The target is a Bet v I/Major latex protein domain-containing protein from Oryzeae, possibly a single domain of it.

Target sequence: MAPVCISDERAVAVSAERLWKVILDAPAMAKVCAGLVDAVEVEGDGGPGTINTLKLNPAAEAGSIYKTRLVARDDASHTLKSEVLEAQSKVGKKLKSHSLESKLEAAGDGACVARLRVECELEEDGGALSPEQEKAIAGGYFGMLGMIEAYLVAHPEEYA

Starting minibinder sequence: SKSLEELFYRLFKRFMRELAEEVDRRAREGASERSLFDFLRRFVRAFLSFLKGFLDFFFFVFSD

Folding the sequences together gives this model.
Amino acid sequence: MAPVCISDERAVAVSAERLWKVILDAPAMAKVCAGLVDAVEVEGDGGPGTINTLKLNPAAEAGSIYKTRLVARDDASHTLKSEVLEAQSKVGKKLKSHSLESKLEAAGDGACVARLRVECELEEDGGALSPEQEKAIAGGYFGMLGMIEAYLVAHPEEYA
Amino acid sequence: SKSLEELFYRLFKRFMRELAEEVDRRAREGASERSLFDFLRRFVRAFLSFLKGFLDFFFFVFSD
């Protein structure tokens, strides 16, 4: 049984530094992603080992929890690696293991590229993910990124 | 479910309110037309990125 890898990237209309600051401020997601993220619980100091729990609006999925443990944080390269401890989405329930690596690369004044790499192992009887399932996994991450981007664009004084 | 449509509507209203408030603030501060257009373009792009991502996610979740 071999891991499946999903990689994708998006241009983001805010600097890597601003985006880095806000994604490290996990409690702020209840404000930044208001309407989708109802609450955030943090266990740790923001370094490796920190556990973040996002409690999502039930309308998105009933009883939805998204919980991660930070595995690695490199401020110099704007790289985060997290292990997903709990993801209650339809596709997430098919996964035996699930990890996320994100990297922000500067792309000129006031912009960056966010690169996403998801590694996951399917349950023993699982086959390959369908293209629709891969889009759904990536869509959840990049959908939230869009909310964060819109917030930062509309609040230029925050995380400056 | 019908509650998903209500969620999208509330998020849309929030996006539109934030856009309007920031446009108004920039206008009060004397922002140039170019600066305001650049803001609008960036905000609309962010919104479309959100919309695409969540449509990809929710289409799968709600396809039985």
């Amino acid at each position: 049984m071999a891991p499946v890898c999903i990689s994708d990237e998006r241009a983001v209309a805010v600097s890597a530094e601003r985006l880095w600051k806000v994604i490290l401020d996990a409690p702020a997601m209840a404000k930044v992603c208001a309407g989708l993220v109802d609450a955030v619980e943090v266990e740790g100091d923001g370094g490796p080992g920190t556990i973040n729990t996002l409690k999502l609006n039930p309308a998105a999925e009933a009883g939805s929890i998204y919980k991660t443990r930070l595995v690695a944080r490199d401020d110099a390269s704007h790289t985060l690696k997290s292990e997903v401890l709990e993801a209650q989405s339809k596709v997430g329930k098919k996964l035996k293991s699930h990890s996320l690596e994100s990297k922000l690369e500067a792309a000129g004044d006031g912009a960056c590229v966010a690169r996403l790499r998801v590694e996951c192992e399917l349950e023993e009887d699982g086959g390959a993910l369908s293209p629709e399932q891969e889009k759904a996994i990536a869509g959840g991450y990049f959908g939230m990124l869009g909310m964060i981007e819109a917030y930062l664009v509309a609040h230029p004084e925050e995380y400056a | 479910s019908k509650s998903l449509e209500e969620l999208f509507y509330r998020l849309f209203k929030r996006f539109m309110r934030e856009l309007a408030e920031e446009v108004d603030r920039r206008a009060r501060e004397g922002a140039s037309e170019r600066s305001l257009f650049d803001f609008l373009r960036r905000f609309v792009r962010a919104f479309l990125s959100f919309l695409k991502g969540f449509l990809d996610f929710f289409f799968f979740v709600f396809s039985d």

All structures and binding effects described here are computed, not measured.

What does Leu11Tyr, in the binder's first helix, do to the starting design? It is predicted to be severely damaging. Leucine rests against the target's Gly35, whereas the tyrosine variant has no reliable bound arrangement. A glycine lets a neighbor approach the backbone closely, and the larger, rigid ring may not fit there. The starting design remains the reference, the best design so far.

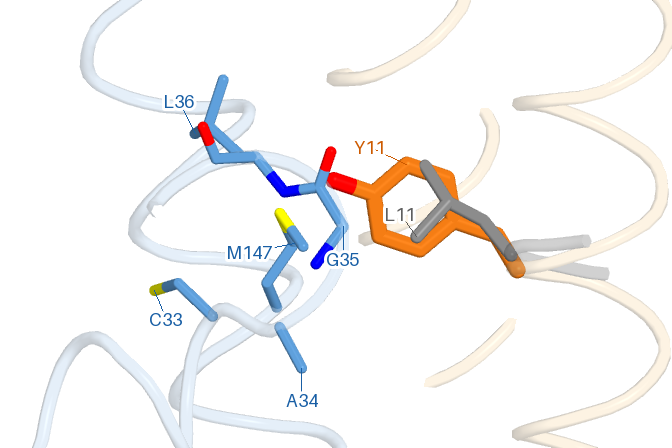
Leu11Tyr near the target's Gly35 and Leu36, with the old side chain gray, the new one orange and target residues blue. The close-ups each come from a single predicted structure, whose polar contacts are dashed; only those that persist from model to model count as bonds in the text.

How does Phe57Tyr, in the second helix, fare? It comes out ahead in the prediction and becomes the reference. Phenylalanine lies against the target's Ser89 and Gly140; tyrosine keeps Gly140 and trades Ser89 for Ala136. The ring still covers small residues, and its hydroxyl may suit the polar surroundings, although no new hydrogen bond appears in this model.

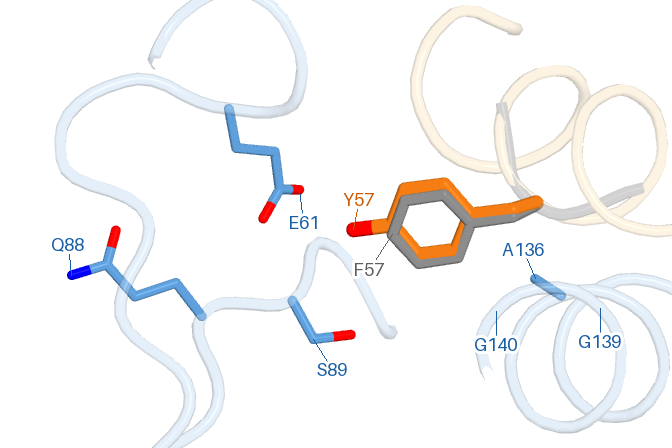
Phe57Tyr with the target's Glu61, Ser89, Ala136 and Gly140.

What follows from combining Leu7Tyr in the first helix with Arg42Asp and Phe54Val in the second? The set underperforms in silico and is dropped. Tyr7 keeps leucine's contacts with the target's Asn57, Ala59 and Ala60 and adds a hydrogen bond to the Gly35 backbone. Asp42 removes a likely repulsion from the target's Arg18 but loses arginine's hydrogen bond to the Ala13 backbone. Position 54 only grazes the target either way. The losses apparently outweigh the gains, but no single mutation can be blamed.

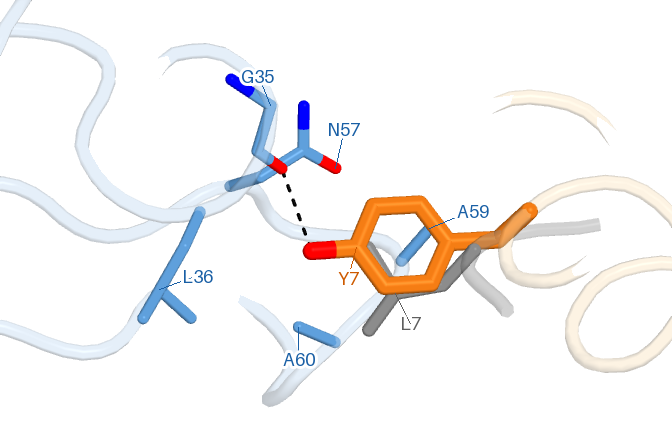
Leu7Tyr beside the target's Gly35, Asn57, Ala59 and Ala60.

Where do Arg10Ala, Ser49Thr and Phe60Tyr take the design? Together they are favored by the calculation, and all three enter the reference. Ala10 gives up only glancing contacts in the first helix. In the second, threonine's extra methyl group may explain its firmer contact with the target's Gly146. In the binder's tail, Tyr60 retains packing on the target's Val91, Glu132, Gln133 and Ala136 while adding hydrogen bonds to Gln133 and, through the backbone, Lys90. Either gain could contribute.

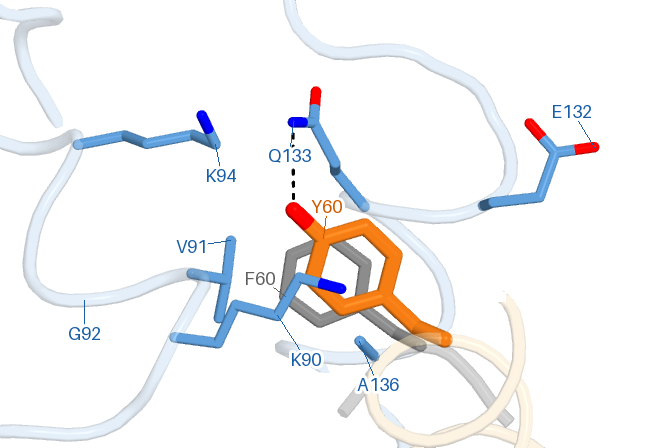
Phe60Tyr among the target's Lys90, Val91, Glu132, Gln133 and Ala136.

And Phe15Tyr and Glu22Met in the first helix, with Phe43Gln in the second? This variant falls far behind in the prediction and is discarded. Tyr15 holds the target's Ala150 but loses Met147, while Met22 touches Ala154 as glutamate does. Gln43 gains a hydrogen bond to the Ala150 backbone but no longer packs on Ala154. Both phenylalanines cover a nonpolar stretch of target helix, where added polar groups plausibly cost more than they return.

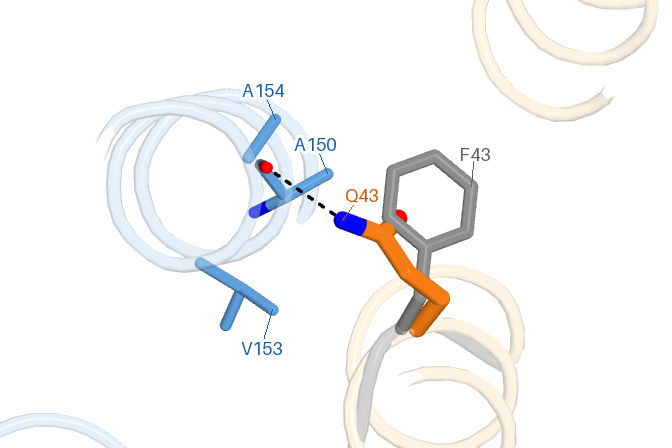
Phe43Gln facing the target's Ala150, Val153 and Ala154.

What happens with Glu18Trp, Arg42Val and Asp56Val, spread over both helices? The calculation strongly disfavors them, so the reference stands. In it, Glu18 hydrogen-bonds to the target's His155, Arg42 to the Ala13 backbone, and Asp56 lies against Lys135. The replacements swap charged side chains for hydrophobic ones, which may suit these polar partners poorly. With no dependable model of the new complex, the cause stays open.

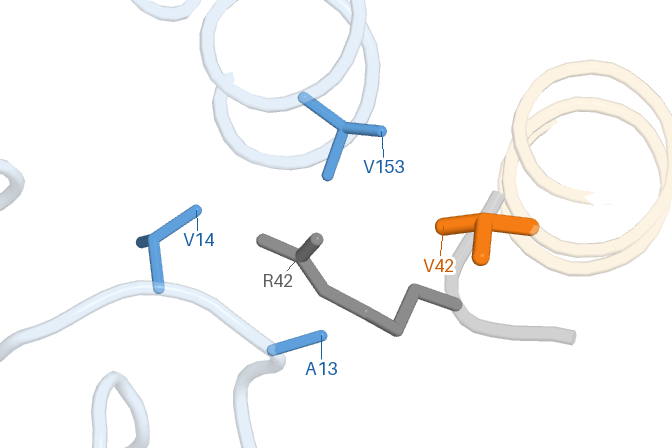
Arg42Val near the target's Ala13, Val14 and Val153.

How about Ala27Lys in the first helix, with Phe59Gly and Val61Gly in the tail? The trio outperforms the reference in silico and replaces it. Positions 27 and 59 make no lasting target contact before or after. Val61 packs on the target's Glu61, whereas glycine merely brushes Glu132 and Gln133, and the binder's Tyr57 and Tyr60 lose some contacts. These changes do not explain the gain. The glycines may let the tail settle differently, since Phe62 now lies on the target's Val91, Lys94, Gln133, Ala136 and Ile137.

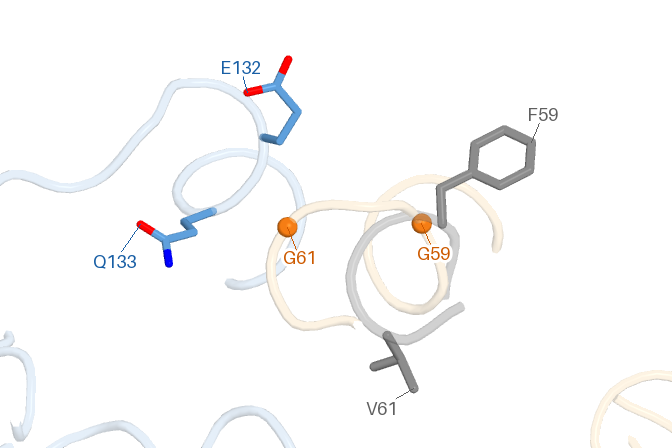
Val61Gly and Phe59Gly with the target's Glu132 and Gln133, the old binder laid onto the new pose.

What is the effect of the helix mutations Arg14Gly, Arg42Tyr and Thr49Ser? They are predicted to be highly damaging and are not kept. Arg14 hydrogen-bonds to the backbone of the target's Lys31 and Val32 and packs on Ala34; glycine does neither and may also weaken the helix. Tyr42 still packs on the target's Ala13 and Val153 but lacks arginine's hydrogen bond, and Ser49 loosens the contact with Gly146. Each gives something up, so their shares are unclear.

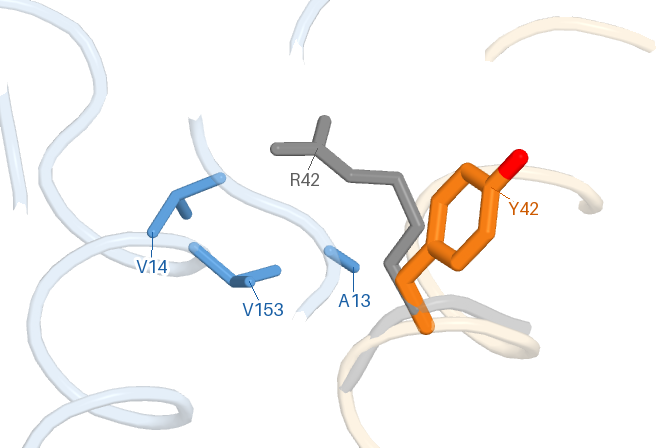
Arg42Tyr alongside the target's Ala13, Val14 and Val153.

What comes of Asp24Glu and Phe43Tyr in the helices, with Phe62Leu in the tail? The design underperforms badly in silico and is set aside. Position 24 stays clear of the target. Of phenylalanine's partners, the target's Ala150, Val153 and Ala154, Tyr43 keeps only Ala154, and Leu62 loses the patch around Val91 and Ile137. The whole binder shifts, with Leu7, Leu11 and Arg14 shedding contacts. Either phenylalanine replacement could be responsible on this evidence.

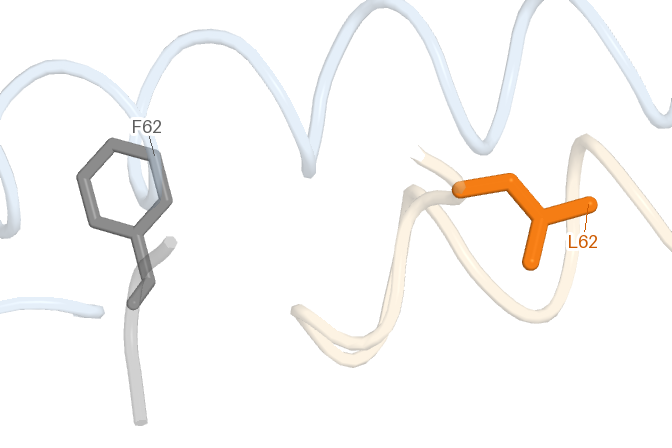
Phe62Leu, with the old binder laid onto the new pose and no target residue close enough to be drawn.

How does the binder respond to Phe39Val and Phe43Leu in the second helix, plus Phe62Ser? It comes out far behind in the prediction, leaving the reference unchanged. Phe39 covers the target's Val153 and Ala154, but valine scarcely reaches Val153. Leu43 also loses Ala154, and Ser62 makes no stable contact. Valine and leucine are still hydrophobic, which suggests that this surface needs size and reach too, though the tail mutation clouds that inference.

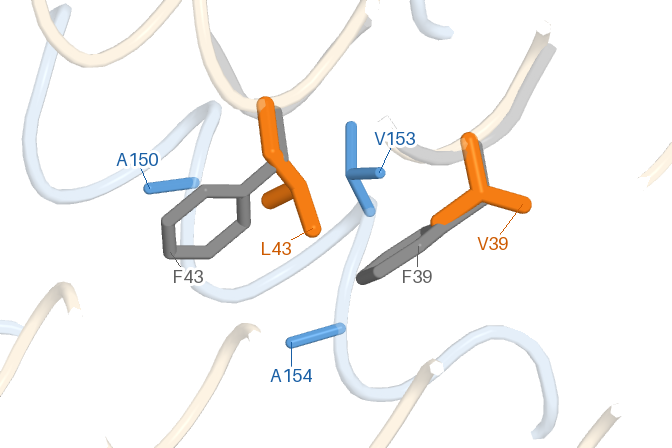
Phe43Leu and Phe39Val opposite the target's Ala150, Val153 and Ala154.

What if two charges in the second helix are reversed, Lys52Glu and Asp56Arg, along with Phe62Leu? The combination is predicted to be tolerated, without displacing the reference. Glu52 turns a like-charge encounter with the target's Arg10 into a salt bridge, but Arg56, still against Lys135, brings a new positive charge near Arg10. These effects may cancel. Leu62 only skims the target's Lys90, while the binder's Tyr60 takes up Val91, Gln133 and Ala136, so the tail's rings seem able to substitute for each other.

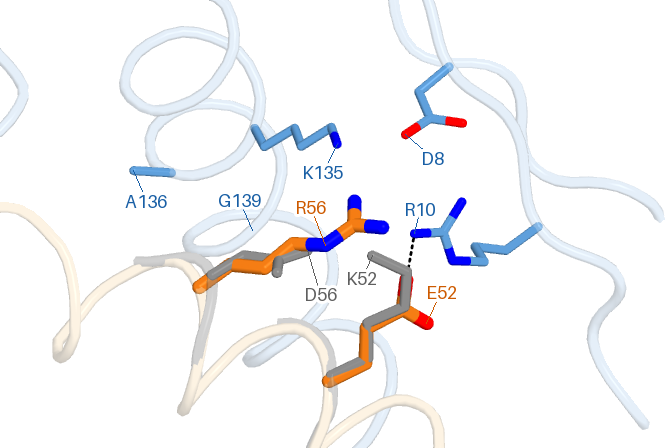
Asp56Arg and Lys52Glu near the target's Arg10 and Lys135.

What do Glu18Tyr in the first helix and Phe62Met and Asp64Glu in the tail bring? The calculation finds little difference, and the reference stays. Tyr18 replaces a hydrogen bond to the target's His155 with packing on His155 and Tyr151, a reasonable exchange for an aromatic ring. Met62 leaves phenylalanine's patch, while the longer Glu64 reaches the target's Lys90. Again Phe62 looks replaceable, at least alongside other mutations.

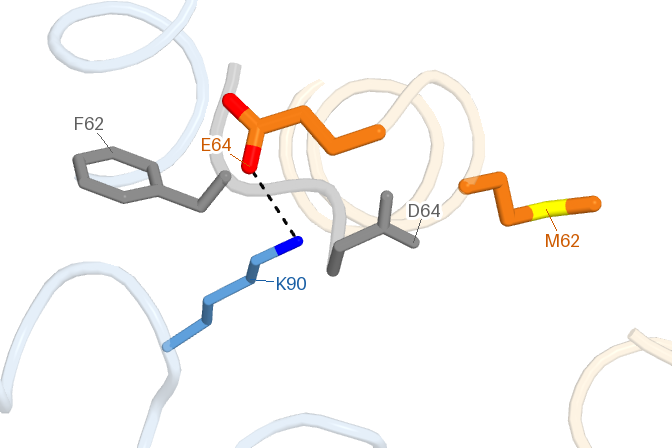
Phe62Met and Asp64Glu with the target's Lys90, the old binder laid onto the new pose.

How do Leu11Asn and Arg14Ile in the first helix perform with Gly61Arg in the tail? They come out about level in the prediction and are not carried forward. Asn11, close to leucine in size, loses the target's Leu36 but hydrogen-bonds to the Gly35 backbone. Ile14 keeps the target's Ala34 without arginine's hydrogen bonds, and Arg61 forms a salt bridge with the target's Glu61. The new polar contacts may offset the lost ones, and position 11 appears more sensitive to bulk than to polarity.

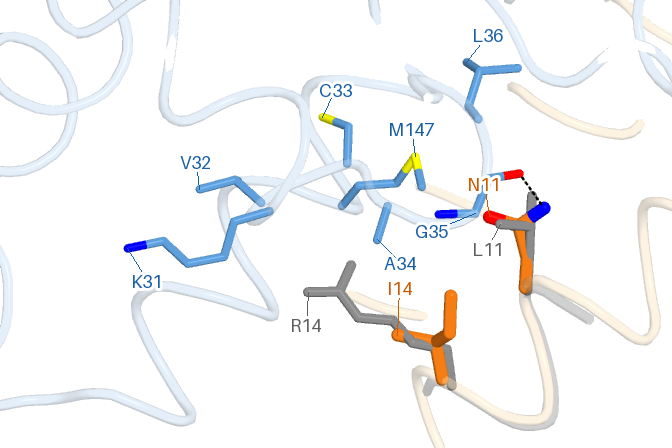
Leu11Asn and Arg14Ile along the target's Lys31 to Leu36.

What about Leu7Ile, Arg14Glu and Phe15Leu, all in the first helix? They are heavily disfavored by the calculation and dropped. No trustworthy pose emerges, so only the old contacts are known: Leu7 on the target's Asn57, Ala59 and Ala60, Arg14 on the Lys31 and Val32 backbone, and Phe15 on Met147 and Ala150. Glutamate may be repelled by the carbonyl oxygens that arginine bonds to, and the other two mutations alter packing shape. Any of them could matter.

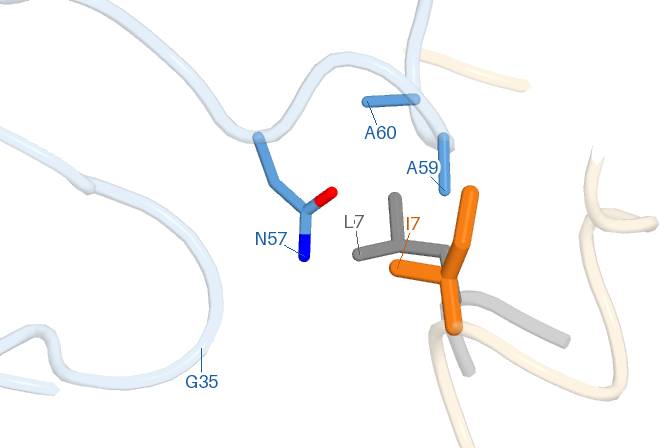
Leu7Ile near the target's Gly35, Asn57, Ala59 and Ala60.

What does Ser3Arg do near the start of the first helix? It is predicted to be roughly neutral, so the reference is retained. Serine hardly touches the target's Ala59, while arginine reaches out to hydrogen-bond with the Pro58 backbone. A bond at the interface's edge probably competes with water and adds little.

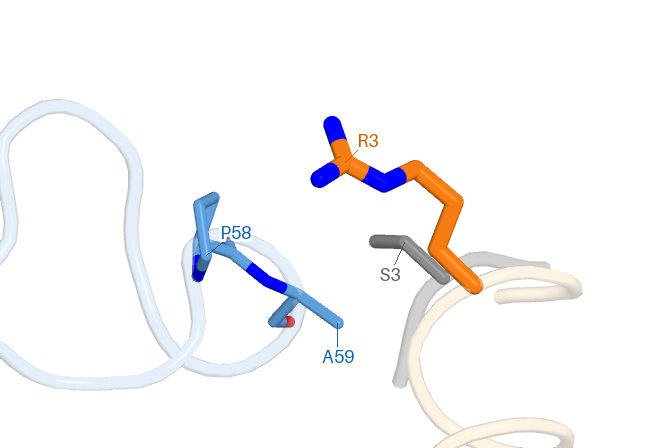
Ser3Arg beside the target's Pro58 and Ala59.

And Phe43Tyr on its own? It underperforms sharply in silico and is discarded. Tyrosine again keeps the target's Ala154 but loses Ala150 and Val153, and the binder's Arg14 and Glu18 lose hydrogen bonds to the target's Lys31 and His155. This nonpolar site seems to have no place for a hydroxyl. The mutation could by itself account for the earlier setback that included it.

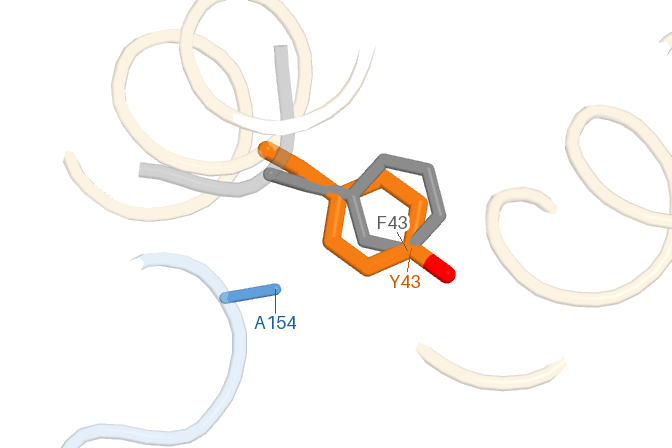
Phe43Tyr with the target's Ala154, the old binder laid onto the new pose.

The best design overall carries Arg10Ala, Ala27Lys, Ser49Thr, Phe57Tyr, Phe59Gly, Phe60Tyr and Val61Gly. It comes out far ahead of the start in the prediction, with a confidently modelled interface.

Final sequence: SKSLEELFYALFKRFMRELAEEVDRRKREGASERSLFDFLRRFVRAFLTFLKGFLDYFGYGFSD

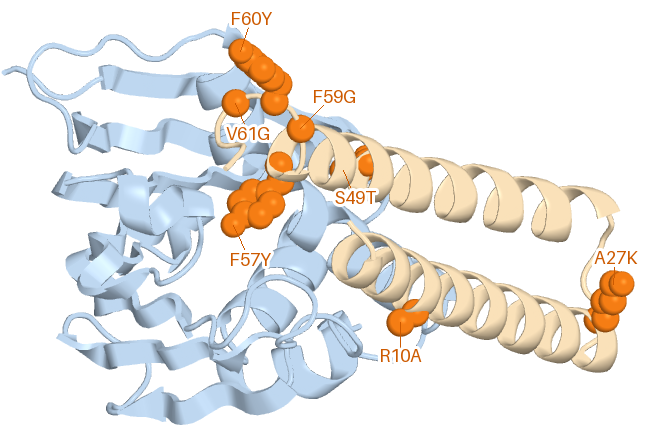
The whole final complex, with the target pale blue, the binder pale orange and side chains that differ from the start as orange spheres.

The predictions favor a binder that covers the target's helix from Gly146 to Ala154 with large nonpolar rings. Phe43 is the clearest case, since even a hydroxyl is disfavored there. Phe15, Phe39 and Phe50 share that surface, though none is tested alone. Against the target's Gly35, position 11 suits a compact side chain such as leucine.

Around this core, the calculation favors tyrosine at binder position 57, which in the final model hydrogen-bonds to the target's Glu61 and Ser89. Thr49, Tyr60 and the tail glycines are favored as parts of groups. Arg14 and Arg42 reach the target's backbone, and every variant lacking Arg42 falls behind, always with other mutations present, whereas Ile14 is tolerated in one combination. Positions 3, 18, 52 and 62 allow some variation.

The predictions argue against adding bulk at position 11 and against shrinking the central phenylalanines or making them polar. An extra hydrogen bond or salt bridge at the rim does not reliably improve predicted binding.